The target was bacteriohemerythrin from Endozoicomonas ascidiicola.

Target sequence: MAHRYTEDQPKYADKPLYIVWTDKLCIGVNIIDEQHRGLVCIINTFYHDYEIGASISTLRATLKMLEEYAAIHFETEERILESINYPNLEEHKIKHAELLLKTQQMQNEVQVETDSWKIIPFLKRWWIEHIFEEDRQFEHVFK

Starting binder sequence: SLSEYLRNPTYLKVFARQLLEYYKDTGSVEEALKRFEAMLKYQFPRHEDEVSEFVEELKKSPELQRLVENYSSISLREYRREFARIVRKIVNR

Co-folded model of the target and the binder:
Amino acid sequence: MAHRYTEDQPKYADKPLYIVWTDKLCIGVNIIDEQHRGLVCIINTFYHDYEIGASISTLRATLKMLEEYAAIHFETEERILESINYPNLEEHKIKHAELLLKTQQMQNEVQVETDSWKIIPFLKRWWIEHIFEEDRQFEHVFK
Amino acid sequence: SLSEYLRNPTYLKVFARQLLEYYKDTGSVEEALKRFEAMLKYQFPRHEDEVSEFVEELKKSPELQRLVENYSSISLREYRREFARIVRKIVNR
Repeated sequence: MAHRYTEDQPKYADKPLYIVWTDKLCIGVNIIDEQHRGLVCIINTFYHDYEIGASISTLRATLKMLEEYAAIHFETEERILESINYPNLEEHKIKHAELLLKTQQMQNEVQVETDSWKIIPFLKRWWIEHIFEEDRQFEHVFK
Repeated sequence: SLSEYLRNPTYLKVFARQLLEYYKDTGSVEEALKRFEAMLKYQFPRHEDEVSEFVEELKKSPELQRLVENYSSISLREYRREFARIVRKIVNR
């Protein structure tokens, strides 16, 4: 616990690791919003398991679930954006591919319990930024 | 309501696997369900009473006990399918 606080995570020590879903996070497309809620569910499961000291096997299984579900979600989102000729589709697909690659890299880098602290900033930086910031760039297209 | 989340197939896939991982860690369905209840209360802090009621129904289910204890006899896909069936029986009463 102490060595995980002293490196670069003071704000995580001061705040709950739970993502609060609100209707403000909805894009307005039912399947996308449902899948975003599913991604938040996986992330919150990880935060809970991390806080209670779950085994590295449990934590890695949750990362694998995130990768598997994200691949389905990205394909769904890309098909929807393609169907409406979204002009920035290719840029969005590149960001999806980067996020999946980094998720796979994180699984390779996190093999033992002492690696598990790396997952929290990864989840906050990459997955939360995608759900709350990047996907909102196409929100207006469906209004 | 908690029931709306428990009808969502994505949530069911996550929860089925998480219960199994808790069982693998503890070797006990009873201990796995205690961790599972705590996790669900973490996910749904405004639905704690509904979570407690749901987990009590899981504890009473001989089908669930047998499913979890015998997970290695079937595929993960079959395990998730059976978990979902049991949950839907509880939720749709």

All structures and binding effects described here were computed with a model rather than measured.

The first candidate combined Y11F, in the binder's second helix, with P45I, in a loop. The model could not place the starting binder reliably, so neither original residue had known contacts. In the prediction, the pair appeared to be roughly neutral for binding. The placement stayed uncertain, and the starting design remained the reference, the best design so far and the basis for further substitutions.

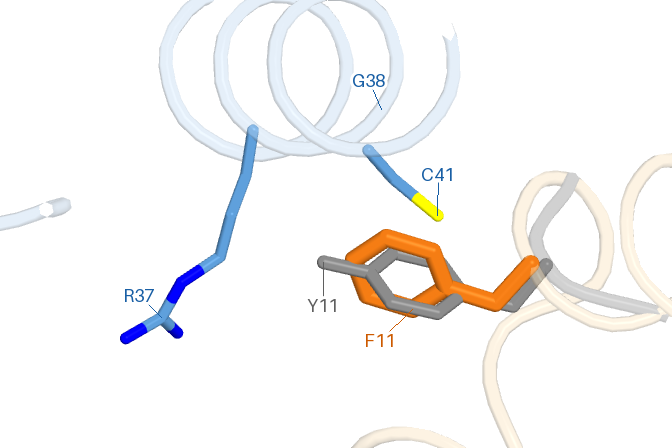
Y11F near target Arg37, Gly38 and Cys41, with the old side chain gray, the new one orange and target residues blue. Each close-up shows one of several predicted models, with close polar atoms joined by dashes; the discussion ignores those that don't recur across predictions.

The next candidate paired F15L in helix 2 with R35E in helix 3, again at positions without established partners. When introduced into this binder, they impaired predicted binding. One shrank an aromatic side chain and the other reversed a charge, but without a dependable structure neither could be blamed.

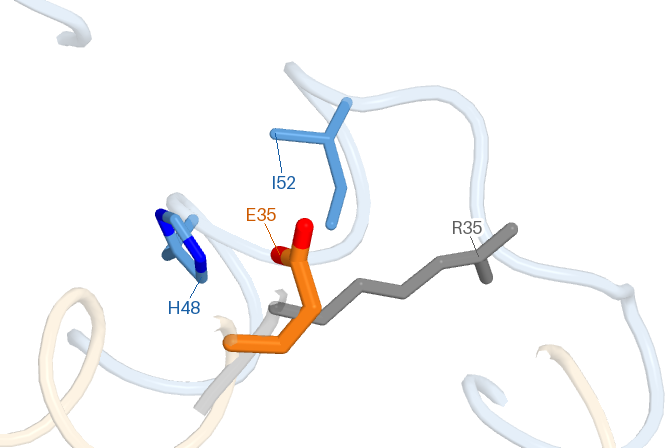
R35E with target His48 and Ile52.

R17L removed a positive charge from helix 2, while Q43E added a negative one to helix 3. What Arg17 and Gln43 touched was unknown. Predicted affinity decreased relative to the reference. The binder became more acidic, but no trustworthy contacts were available to show whether that mattered.

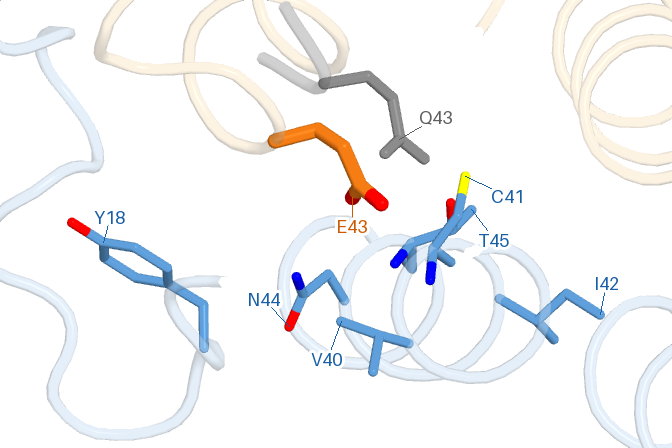
Q43E among target Tyr18, Cys41, Asn44 and Thr45.

Q18N shortened an amide in helix 2, and A38L and M39K put a leucine and a lysine side by side in helix 3. None of the old residues had defined contacts. With these in place, the binder was predicted to underperform the reference. Its position remained unresolved, leaving the loss unexplained.

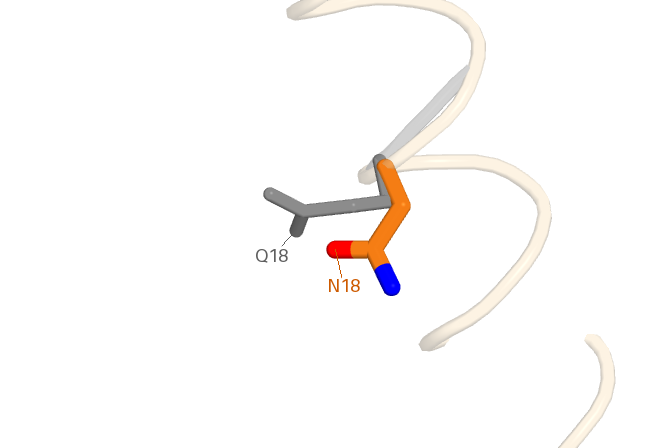
Q18N, with the old binder laid onto the new pose and no target residue near enough to draw.

Y11F returned alongside R35N and M39S, which replaced two long helix 3 residues, still without known partners, with short polar ones. Under this variant, interaction with the target was expected to be disfavored. Again no clear binding mode emerged, and the starting design was kept.

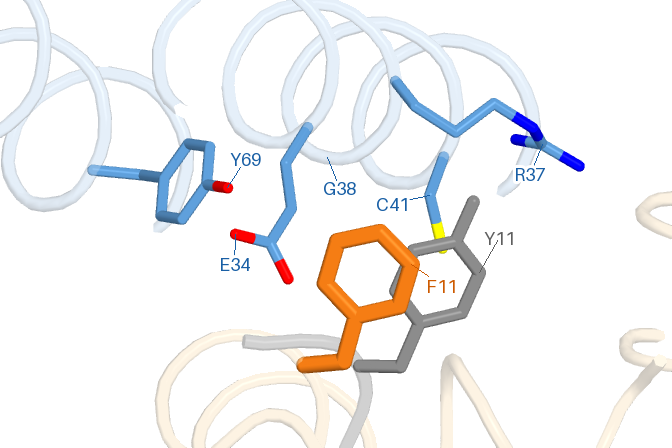
Y11F with target Glu34, Arg37, Gly38, Cys41 and Tyr69.

T10S and Q18T trimmed two polar residues in helix 2, neither of which had an assignable contact. The computation suggested that they boosted binding, and this candidate became the reference. The binder now settled into a defined position. Its Ser10 lay against target Tyr69 and hydrogen-bonded to it, while its Thr18 grazed target Thr45 and Met65. Smaller side chains may have let the helix approach more closely, though the two effects could not be separated.

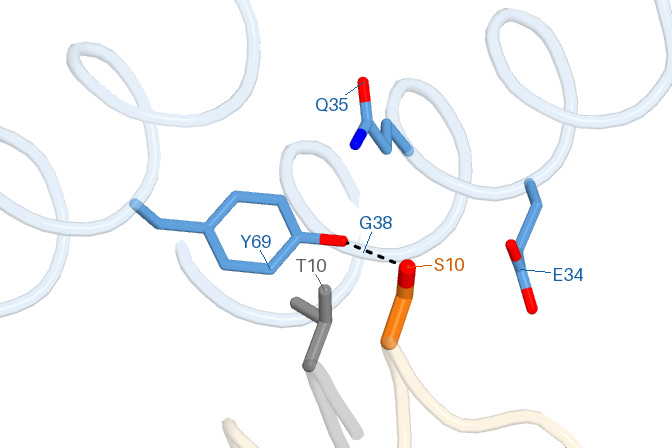
T10S with target Glu34, Gln35, Gly38 and Tyr69.

The following candidate carried D25S and Y42K. Binder Asp25, in helix 2, had hydrogen-bonded to target Ser55. Binder Tyr42, in helix 3, had rested against target Leu17, Asn44, Tyr47 and His48 and hydrogen-bonded to the backbone of target Tyr18. Once introduced, the substitutions severely impaired modelled binding. The defined placement vanished, plausibly because a flexible, charged lysine could not replace a broad ring and serine had less reach than aspartate.

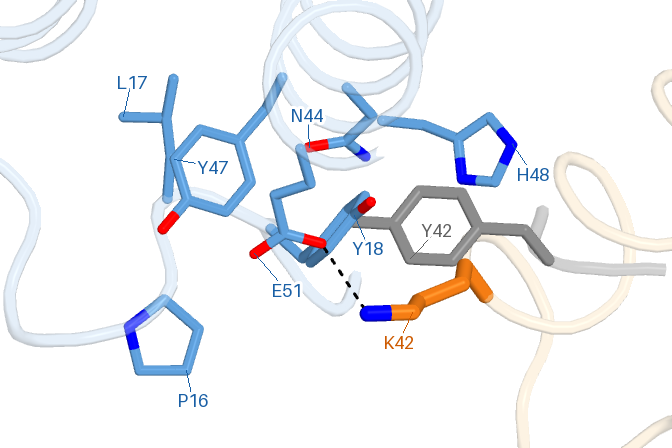
Y42K with target Leu17, Tyr18, Asn44, Tyr47 and His48.

D25L and Y42V made those same positions aliphatic, and F15I altered a helix 2 residue that had leaned on target Cys41. Predicted affinity fell far below that of the reference, and the model no longer located the binder with confidence. Leucine could not hydrogen-bond to target Ser55, and valine was probably too short to span the tyrosine's site, so hydrophobicity alone seemed insufficient.

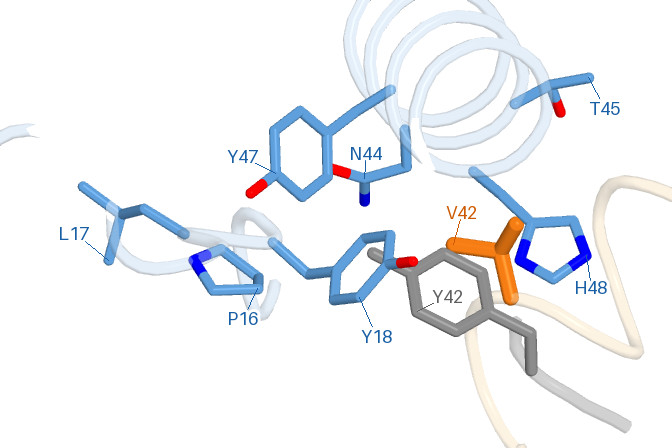
Y42V with target Leu17, Tyr18, Asn44, Tyr47 and His48.

Y22F and Q43L each removed a polar group. Binder Tyr22, in helix 2, had packed against and hydrogen-bonded to target Asp49. Binder Gln43, in helix 3, had touched target Cys41 and hydrogen-bonded to its backbone and to target Thr45. With both changes in place, the binder was predicted to fall well short of the reference. No reliable arrangement survived. The new side chains were similar in size to the old, which pointed to the lost hydrogen bonds as a likely cause.

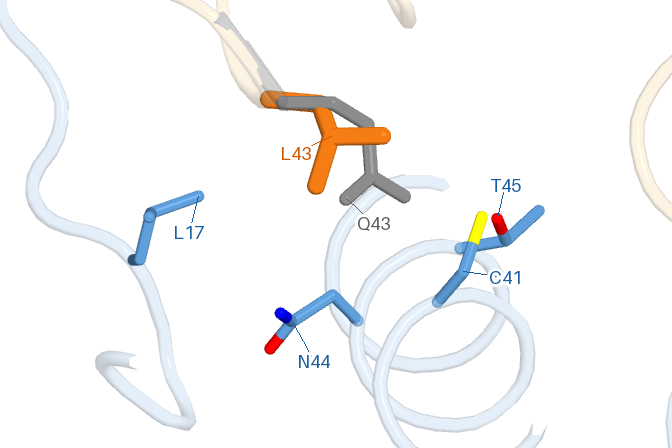
Q43L near target Leu17, Cys41, Asn44 and Thr45, with the variant laid onto the earlier design's pose.

E21L changed a helix 2 glutamate that had sat against target Ala61, and Y42N replaced the tyrosine lying on target Tyr47, His48 and their neighbors. Under this variant, the computed interaction was strongly disfavored. The docking became uncertain again. Lysine, valine and asparagine at binder position 42 had now all accompanied large losses, suggesting a need for the ring, although none was tested alone.

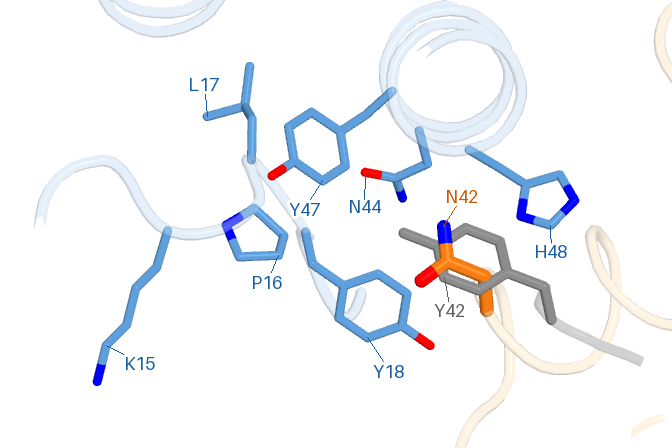
Y42N with target Leu17, Tyr18, Asn44, Tyr47 and His48.

Y42F and Q43H changed adjacent helix 3 residues, which had hydrogen-bonded to the target's Tyr18 backbone and to its Cys41 backbone and Thr45, respectively. The pair appeared to compromise predicted binding, though less drastically. The binder stayed docked, with Phe42 against target Tyr18, Asn44, Tyr47 and His48. Its His43 touched target Cys41 and Asn44 and kept the bond to Thr45. Both bonds to the target backbone were gone, so the ring probably preserved the fit while the missing polar contacts weakened it.

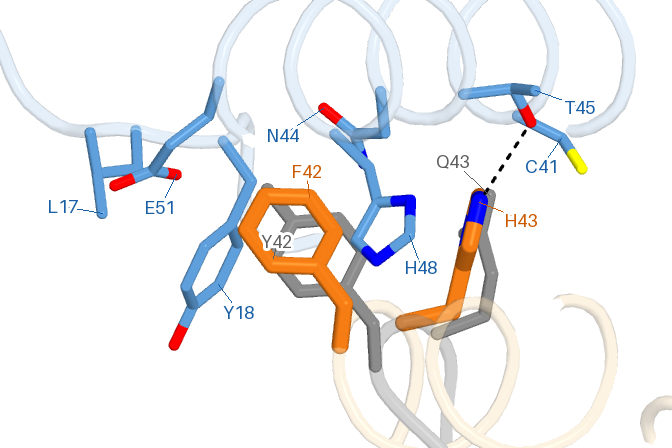
Y42F and Q43H with target Leu17, Tyr18, Cys41, Asn44, Thr45 and His48.

The next candidate combined F15N, Y22L and A38M. Binder Phe15 had contacted target Cys41, Tyr22 had bonded to target Asp49, and Ala38 had only brushed target His48. Introduced together, they greatly impaired predicted binding and left no credible pose. Lost packing, a lost hydroxyl or crowding by methionine could each have contributed.

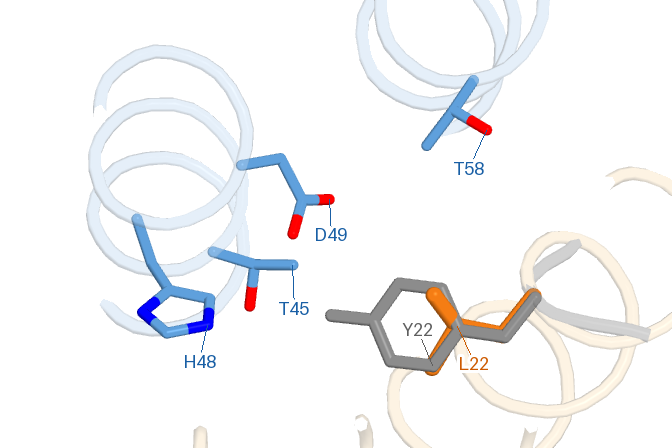
Y22L near target Thr45, His48, Asp49 and Thr58, with the variant laid onto the earlier design's pose.

K13P and Y22M both fell in helix 2, where Lys13 had no steady partner and Tyr22 engaged target Asp49. Computed affinity dropped steeply relative to the reference, and the binder's location became doubtful. Proline may have disrupted the helix, while methionine, like phenylalanine and leucine before it, could not donate a side-chain hydrogen bond to the aspartate.

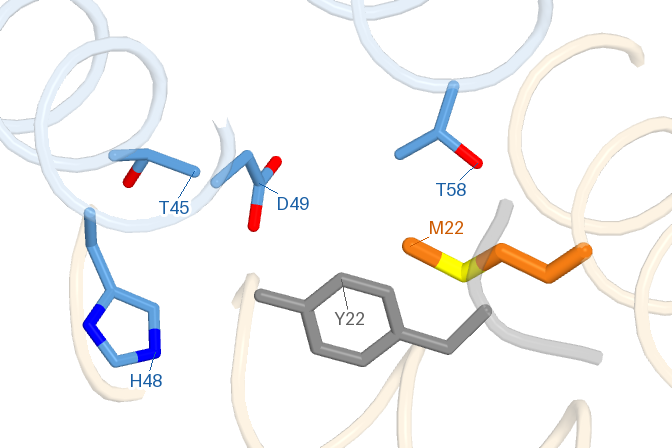
Y22M with target Thr45, His48, Asp49 and Thr58.

E21L was tried again, this time with E48W in helix 4. Binder Glu21 had touched target Ala61, and Glu48 had made no lasting contact. With these in place, the binder was predicted to outbind the reference by a wide margin, and it became the new reference. Leu21 stayed on target Ala61 and Trp48 reached target Gln9 and Tyr12, although binder Val14 lost touch with target Met65. Leucine probably suited the nonpolar alanine better than a carboxylate did, and tryptophan added contact surface. Neither was isolated, but the earlier loss with E21L now seemed more attributable to Y42N.

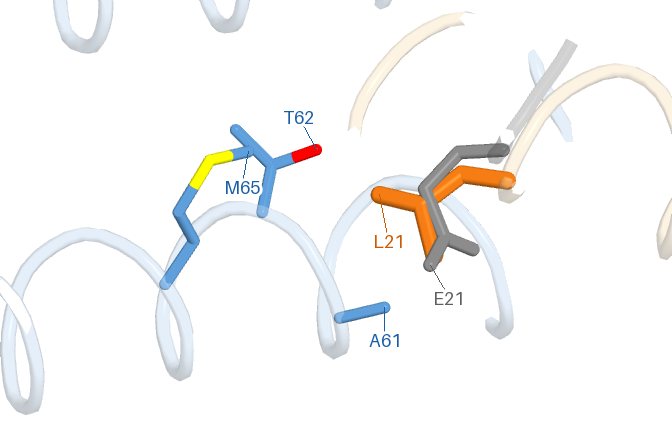
E21L with target Ala61, Thr62 and Met65.

K13F and M39L followed. Binder Lys13, in helix 2, had skimmed target Tyr69, and Met39, in helix 3, had rested on target His48. Under this variant, the predicted interaction was favored, so both were carried forward. Phe13 packed against target Met65 and Tyr69, and Leu39 contacted target Thr45 as well as His48. Elsewhere, binder Val14 regained target Met65, Ser10 bonded to the backbone of target Glu34, and Tyr42 shifted its contacts along the target loop around Leu17. Better coverage of nonpolar surface was a reasonable explanation.

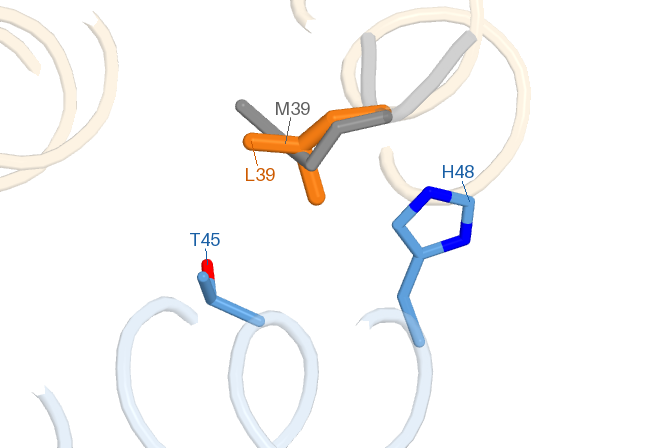
M39L with target Thr45 and His48.

Another candidate brought together N8S in a loop, A38S in helix 3 and P62E in helix 5. Binder Asn8 had lain against target Glu34, Ala38 had just reached target His48, and Pro62 had no stable contact. In the model, the trio appeared to boost binding, and the reference was updated. Ser8 hydrogen-bonded to target Glu34 and Ser38 to target His48, while Glu62 still had no partner. Binder Ser10 gained further bonds to Glu34 and Tyr22 gained one to His48, though Tyr42 lost target Asn44. Small hydroxyl side chains seemed to satisfy these polar target residues without crowding them.

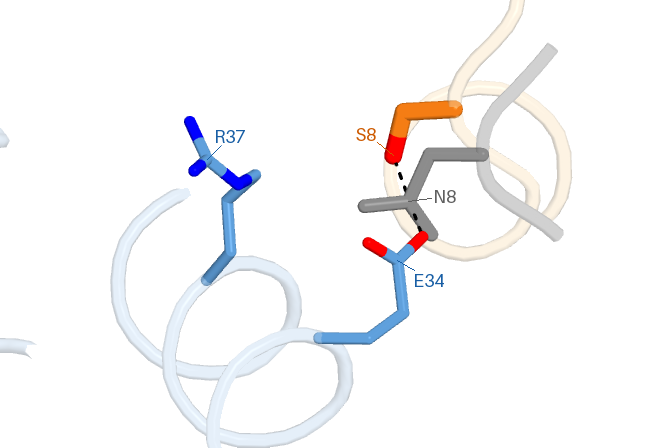
N8S with target Glu34 and Arg37.

S8K, T18M and S38L enlarged three small residues. The binder's serines had bonded to target Glu34 and His48, and its Thr18 had lightly touched target Thr45 and Met65. When introduced, the substitutions sharply impaired predicted binding. Met18 packed more fully on those same residues, but Lys8 sat against the like-charged target Arg37, and Leu38 hardly met His48. Binder Tyr22 and the Leu39 backbone also lost their bonds to target His48, and Arg35 left target Ile52. Repulsion and lost hydrogen bonds probably outweighed any extra packing.

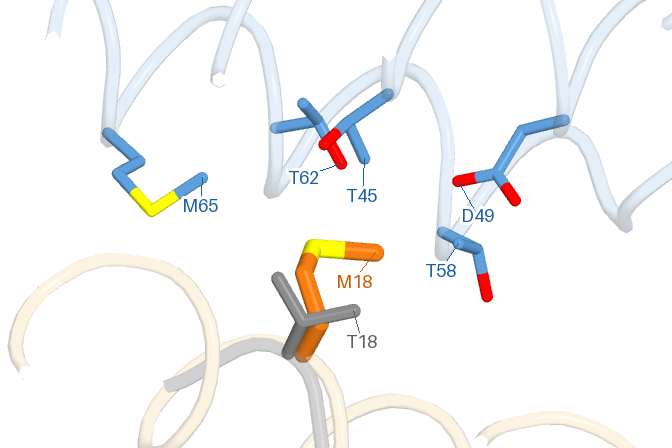
T18M with target Thr45, Asp49, Thr58, Thr62 and Met65.

S8N and F13K restored two starting residues, accompanied by R46K in a loop. Binder Ser8 had bonded to target Glu34, Phe13 had covered target Met65 and Tyr69, and Arg46 had no consistent partner. Predicted affinity decreased relative to the reference, which was retained. Asn8 only grazed target Glu34 and Arg37, neither lysine held a contact, and binder Ser10 lost bonds to Glu34. New contacts from binder Pro9 and Tyr42 evidently did not compensate, which supported the value of Ser8 and Phe13 without separating them.

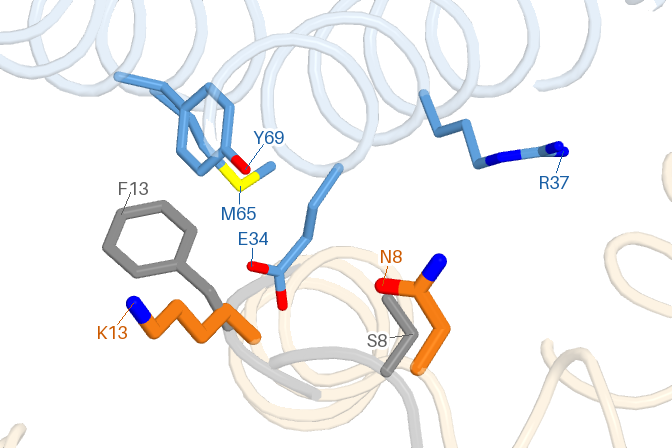
F13K and S8N with target Glu34, Arg37, Met65 and Tyr69.

The best design overall therefore carried N8S, T10S, K13F, Q18T, E21L, A38S, M39L, E48W and P62E. It was predicted to bind far better than the start, with a confidently modelled interface.

Final binder sequence: SLSEYLRSPSYLFVFARTLLLYYKDTGSVEEALKRFESLLKYQFPRHWDEVSEFVEELKKSEELQRLVENYSSISLREYRREFARIVRKIVNR

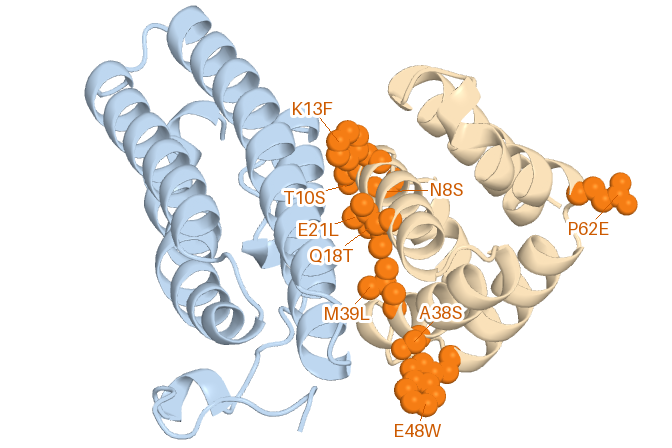
The final complex, with the target pale blue, the binder pale orange and side chains that differ from the start as orange spheres.

Taken together, the predictions favored a binder that laid helices 2 and 3 across the target, with hydrogen bonds surrounding nonpolar contacts. On the polar side, they favored serines at binder positions 8 and 10 for target Glu34, Ser38 for target His48, Tyr22 for target His48 and Asp49, and Asp25 for target Ser55. Binder Gln43 bonded to target Thr45 and the Cys41 backbone, and Arg17 formed a salt bridge with target Glu68.

For packing, they favored an aromatic residue at binder position 42, preferably tyrosine, against target Tyr18, Tyr47 and His48. Binder Phe13 covered target Met65 and Tyr69, Leu21 met Ala61, Leu39 met Thr45 and His48, and Tyr11, Val14 and Phe15 gathered around Cys41. Binder Trp48 arrived with a large predicted gain but was absent from the final interface, so its role remained uncertain.

The predictions argued against losing the ring at binder position 42, removing hydrogen-bonding groups at 22, 25 or 43, adding bulk at 38, placing a positive charge near target Arg37, or putting proline within helix 2. Because substitutions were always tested in groups, each of these preferences remained an inference.